Recognition of YdiV by a nanobody

The target is YdiV, an anti-FlhC(2)FlhD(4) factor from Gammaproteobacteria. All structures and binding effects here are computational predictions, with no experimental measurement behind them.

Target segment: MELLKLHPSLVRNIEKRTENQLLVQSLVEACAGTPTQVYATGVRSRGEWQTLIKRGVAGGQGDFFASSQPLDTNVKKYSQRYSV

Starting nanobody: ELQLVESGGGLVQAGGSLTVSCAASGDGVGRATLGWSRQAPGKERELVAEITAGGSTEYADTVKGRFTISRDNAKNTLYLQMNSLKPEDTAMYYCAAVLIRGDYGRVHWGQGTQVTVSG

The predicted pose of the binder on its target:
Amino acid sequence: MELLKLHPSLVRNIEKRTENQLLVQSLVEACAGTPTQVYATGVRSRGEWQTLIKRGVAGGQGDFFASSQPLDTNVKKYSQRYSV
Amino acid sequence: ELQLVESGGGLVQAGGSLTVSCAASGDGVGRATLGWSRQAPGKERELVAEITAGGSTEYADTVKGRFTISRDNAKNTLYLQMNSLKPEDTAMYYCAAVLIRGDYGRVHWGQGTQVTVSG
């Protein structure tokens, strides 16, 4: 499995940025039928995440996922240090 | 490997009811957020409903009050009860699972089940 990672600047507020949504959809379509999957980075909100899923993104990374876990709050600060 | 298999789709009259199911199997299913999305011909895929492992639900405004999402963790099965169906609910309905580990989430999709509302 190979990954194409979307930069946080593309992902930020993507629910409000139509050009970025179309670019993401085009990347997903270009990877269709290949071993490459599209992943987002810098995902901070549910709105961003839901938009990315709608456009066909296979996964994501960011503070949104850390804060969605039933783990303690120390994990969110630690997770920010691992962000690309 | 997560596998998701939808079933229960079919033809139903407007105003009618239908339940679609998703059999989920694989490592991590019990921790996953499960959900339903739908795609009508010529339209974008839209989130319909989701339910967390802890039982919290969210619904699209277009289905609130008519659709109910539920899960049976003993059987690893996701349900969508659809009431008061309208022709605009006609779509391919997809099951999705989001597995979260640390600050990562991965989405898995089923192949879909067709719901057609005539009317």

Residues are numbered sequentially, without an antibody scheme. The binder's CDR3 loop pairs backbone to backbone with the target, its Asp103, Gly105 and Val107 meeting target Gly62, Gly60 and Ala58. Binder Val98, Ile100, Val107 and Trp109 cover a hydrophobic surface made of target Trp49, Ile53 and Phe65. Binder Glu44 forms salt bridges with target Lys54 and Arg55, and binder Glu50 with target Arg46. Each variant is made from the best binder so far, called the template, and compared with it.

1. Val107 to Leu makes predicted binding stronger. Leucine keeps the backbone bond to target Ala58, while its packing narrows from target Trp49, Ile53 and Ala58 to Ile53 alone. The longer side chain may fit better there, though the contacts alone do not explain the gain. Leu107 enters the template.

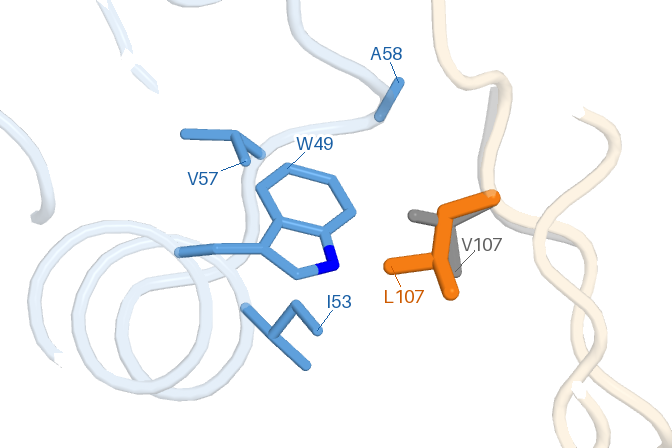
Val107 to Leu, with the old side chain gray, the new one orange, and target Trp49, Ile53, Val57 and Ala58 blue. In every panel, a dashed line is a polar contact in that particular model; the discussion ignores those that don't recur across predictions.

2. If the binder is given the change Arg101 to Val, it is expected to bind about as well as before. This CDR3 arginine only grazes target Gln69, and valine finds no lasting partner, so little seems to be at stake. The template stands.

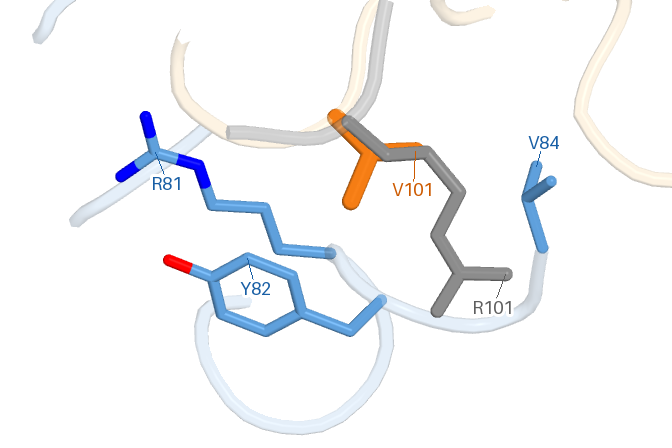
Arg101 to Val near target Arg81, Tyr82 and Val84, with the old binder overlaid on the new pose.

3. According to the prediction, the variant with Ile100 to Lys and Gly105 to Ala binds far worse than the template. Lys100 stays against target Phe65 but trades contact with target Gln69 for a hydrogen bond to Ser68. Ala105 keeps its backbone pairing and adds contacts with target Tyr39 and Phe65. Either change could be responsible, and neither is kept.

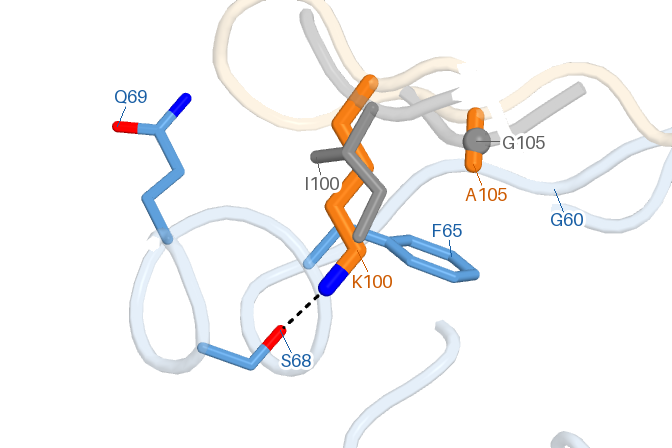
Ile100 to Lys and Gly105 to Ala, with target Gly60, Phe65, Ser68 and Gln69.

4. The variant with Thr52 to Asp and Ala53 to Ser is modelled to engage the target about as strongly as the template does. The pose shifts, but neither CDR2 position holds the target before or after. Both changes are set aside.

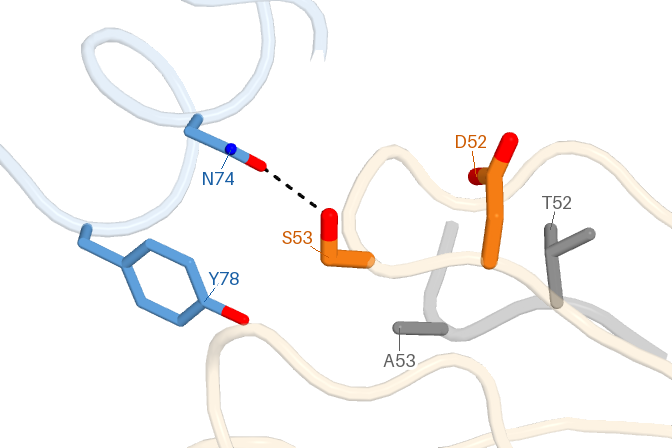
Thr52 to Asp and Ala53 to Ser, with target Asn74 and Tyr78.

5. Introduced together, Tyr104 to Arg and Gly105 to Leu give a predicted affinity that is severely compromised. Position 104 still rests on target Gln61, and Leu105 gains packing against target Trp49, Phe65 and Arg81. However, the binder moves, reaching target Ser79 and Tyr82 while losing salt bridges to Arg46 and Arg55. Bulk at 105 may displace it, though the changes are not separated. The template stands.

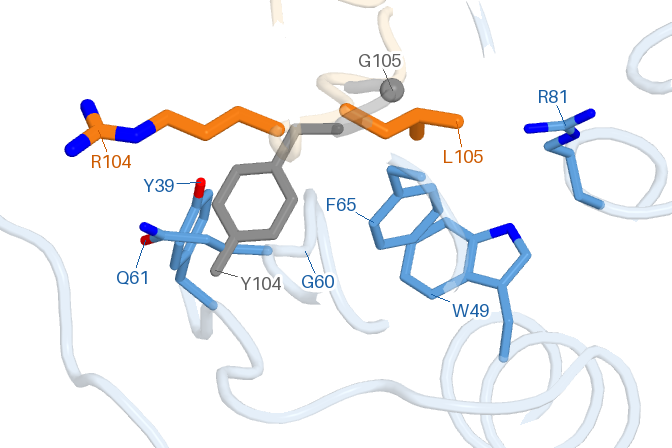
Tyr104 to Arg and Gly105 to Leu near target Trp49, Gln61, Phe65 and Arg81, with the old binder overlaid on the new pose.

6. Ser56 to Phe makes essentially no difference to computed binding. Neither residue at this CDR2 position settles against the target, and an aromatic ring presumably offers little without a surface to cover. Serine stays.

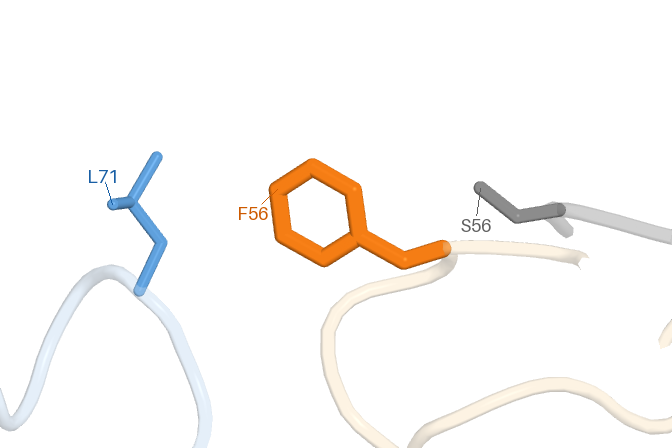
Ser56 to Phe, with target Leu71.

7. If the binder is given Ile100 to Lys alone, its predicted binding is weaker. Lysine still meets target Phe65 but loses the packing and backbone hydrogen bond to target Gln69. A branched, nonpolar side chain probably suits this spot better than a flexible, charged one. The computed loss is milder than in variant 3, suggesting that Ala105 contributes there. Isoleucine stays.

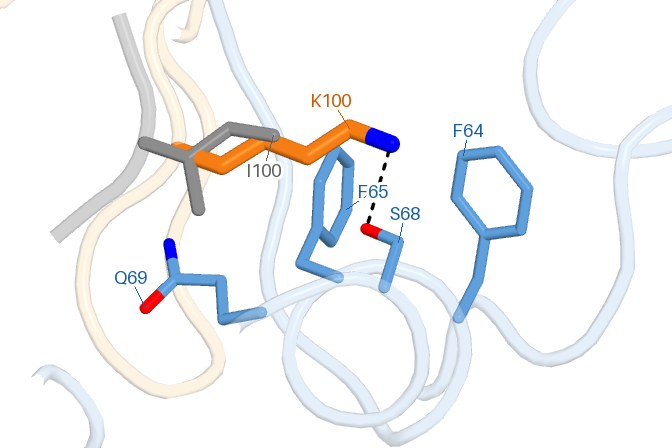
Ile100 to Lys, with target Phe64, Phe65, Ser68 and Gln69.

8. According to the prediction, the Glu50 to Lys variant binds far worse than the template. The CDR2 glutamate lies against target Arg46 and pairs with its charge. Lysine would bring two positive charges together, but repulsion remains an inference because the variant cannot be placed reliably on the target. It is dropped.

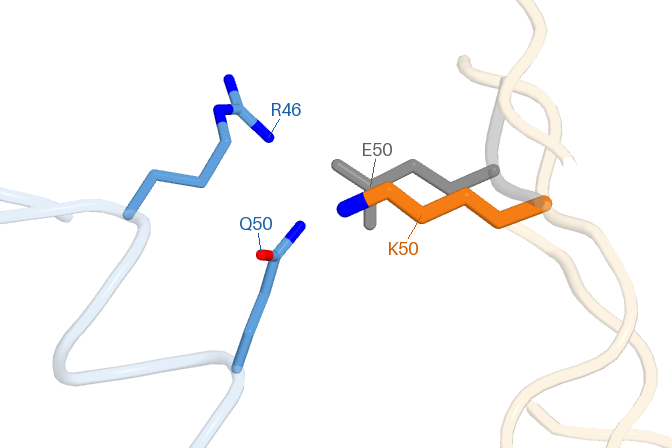
Glu50 to Lys, with target Arg46 and Gln50.

9. The Asp103 to Gly variant is expected to engage the target far less strongly than the template does. Aspartate packs against and hydrogen-bonds to target Gln61 while pairing with the Gly62 backbone. Glycine merely brushes target Gly60 and Gln61, the pose shifts, and binder Ile100 stops packing against target Gln69. Aspartate probably anchors the loop and is retained.

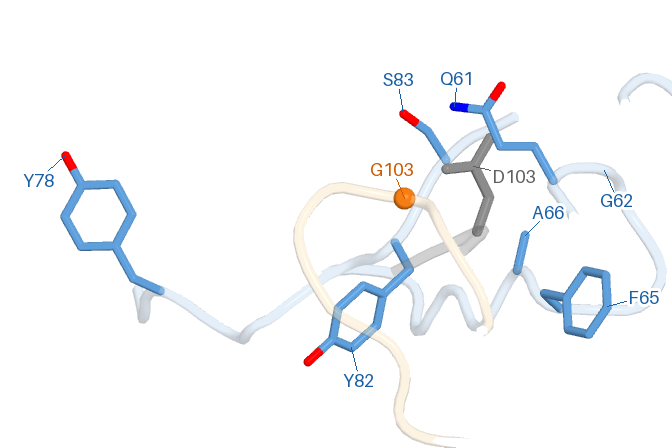
Asp103 to Gly, with target residues including Gln61, Gly62, Phe65 and Ala66.

10. Introduced into the binder, Glu50 to Ala gives a computed affinity that is greatly reduced. The salt bridge to target Arg46 disappears, the binder moves, and its Ile100 again loses packing against target Gln69. Since alanine brings no repelling charge, the glutamate's own contacts appear to matter. The template stands.

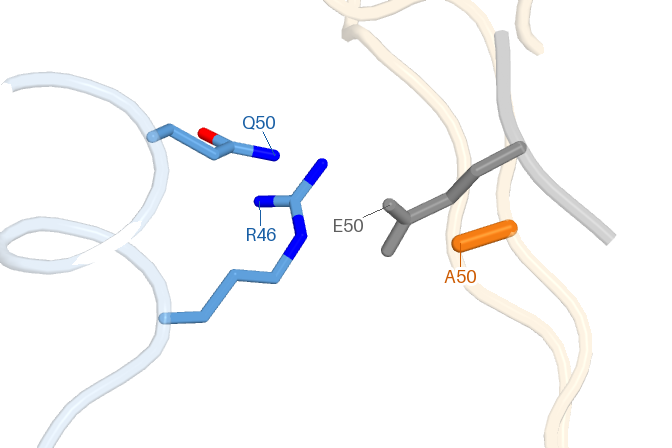
Glu50 to Ala, with target Arg46 and Gln50.

11. Tyr104 to Trp makes modelled binding stronger. Tyrosine rests only on target Gln61, whereas tryptophan also reaches target Tyr39. Its larger ring system plausibly covers more surface beside the paired backbones. Trp104 joins the template.

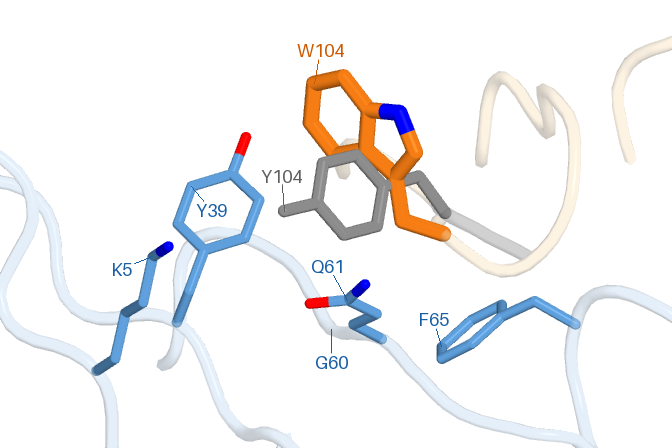
Tyr104 to Trp, with target Lys5, Tyr39, Gly60, Gln61 and Phe65.

12. If the binder is given Thr52 to Asp alone, it is expected to bind much as before. As in variant 4, neither side chain makes a stable target contact, so the added charge apparently goes unused. Threonine stays.

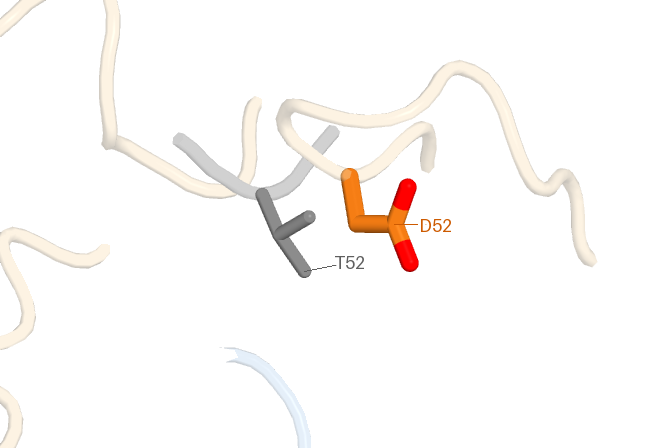
Thr52 to Asp, with no target residue close enough to draw.

13. According to the prediction, the variant with Arg31 to Lys and Arg101 to Ser binds about as well as the template. Position 31, in CDR1, has no lasting partner either way, and position 101 gives up only a glancing contact with target Gln69. Neither change is kept.

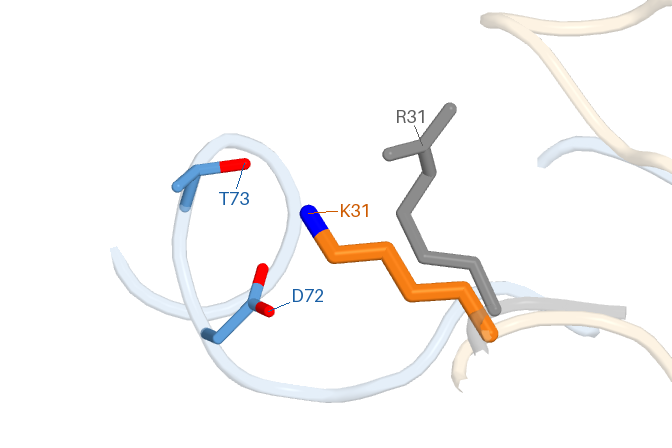
Arg31 to Lys, with target Asp72 and Thr73.

14. The variant with Leu34 to Met and Arg106 to His is predicted to engage the target more strongly than the template does. The template's Arg106 leans on target Met1, whereas histidine both packs against and hydrogen-bonds to target Tyr39, as suits a compact polar ring. Position 34, in CDR1, makes no stable target contact before or after, but an indirect effect cannot be excluded. Both changes enter the template and share the credit.

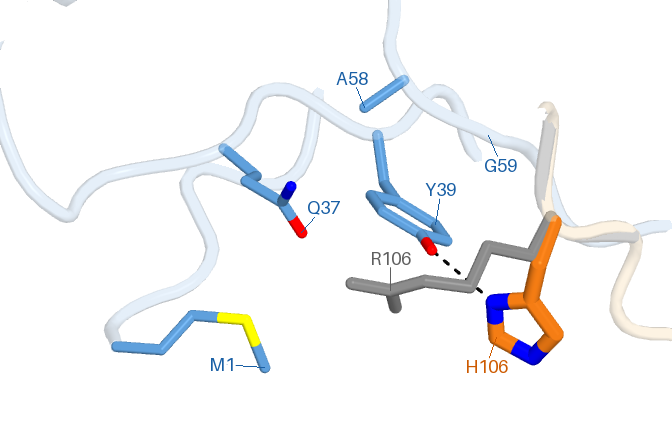
Arg106 to His, with target Met1, Gln37, Tyr39, Ala58 and Gly59.

15. Introduced into the binder, Glu50 to Gln gives a predicted affinity that is compromised. The salt bridge to target Arg46 and hydrogen bond to target Gln50 fade to marginal contacts. Glutamine is similar in size, which points to charge as the missing property. Binder Glu58 takes up a salt bridge with target Arg46, perhaps cushioning the loss. Glutamate stays.

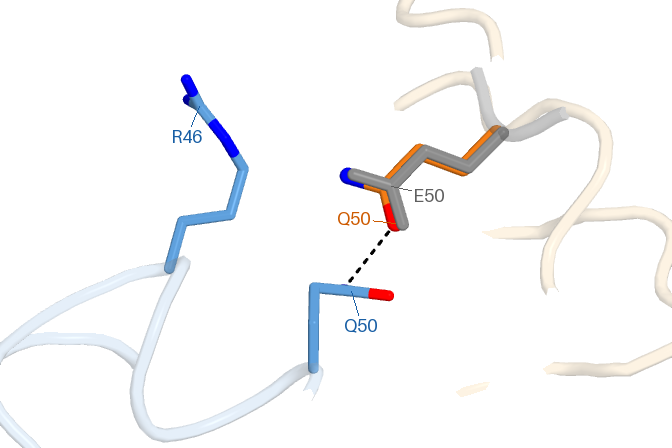
Binder Glu50 to Gln, with target Arg46 and Gln50.

16. Gly105 to Ala makes computed binding weaker. Alanine keeps the backbone bond to target Gly60 and adds packing against Phe65, but the pose shifts. Binder Trp104 gains contacts, while binder Val98 leaves target Trp49 and hydrogen bonds to target Gln50 and Gln61 are lost. Even a methyl group seems to disturb the fit, consistent with variants 3 and 5. Glycine stays.

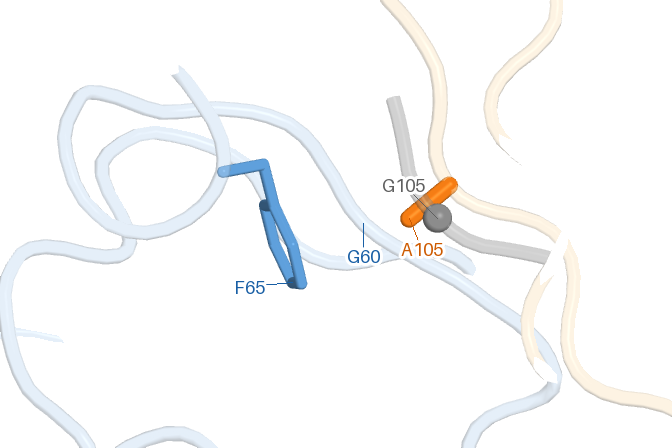
Gly105 to Ala, with target Gly60 and Phe65.

The best design carries Leu34 to Met, Tyr104 to Trp, Arg106 to His and Val107 to Leu. It is predicted to bind far better than the starting design, and its interface is modelled with confidence.

Final nanobody: ELQLVESGGGLVQAGGSLTVSCAASGDGVGRATMGWSRQAPGKERELVAEITAGGSTEYADTVKGRFTISRDNAKNTLYLQMNSLKPEDTAMYYCAAVLIRGDWGHLHWGQGTQVTVSG

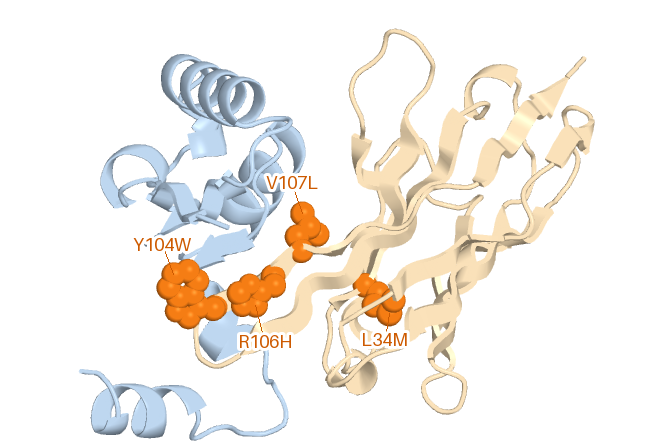
The final complex, with the target pale blue, the binder pale orange, and side chains that differ from the start as orange spheres.

The predictions favor a binder whose CDR3 pairs closely with the target backbone from Ala58 to Gly62. Along that loop they prefer Asp103 for hydrogen bonding to target Gln61, a broad aromatic ring at 104 against target Lys5, Tyr39 and Gln61, and glycine at 105. Binder His106 meets target Tyr39, though it is tested only alongside Met34. Nonpolar binder residues cover the hydrophobic surface: Val98 on target Trp49, Ile100 on target Phe65, and Leu107 and Trp109 on target Ile53.

Outside CDR3, the predictions favor a negative charge at binder position 50, facing target Arg46. Binder Glu44 likewise pairs with target Lys54 and Arg55, although it, like Val98 and Trp109, is never varied. The changes tried at binder positions 31, 52, 53, 56 and 101 matter little. Those to avoid remove the acidic side chain at 50 or 103, put lysine at 100, or add bulk at 105, where new local contacts appear to cost the fit of the wider interface.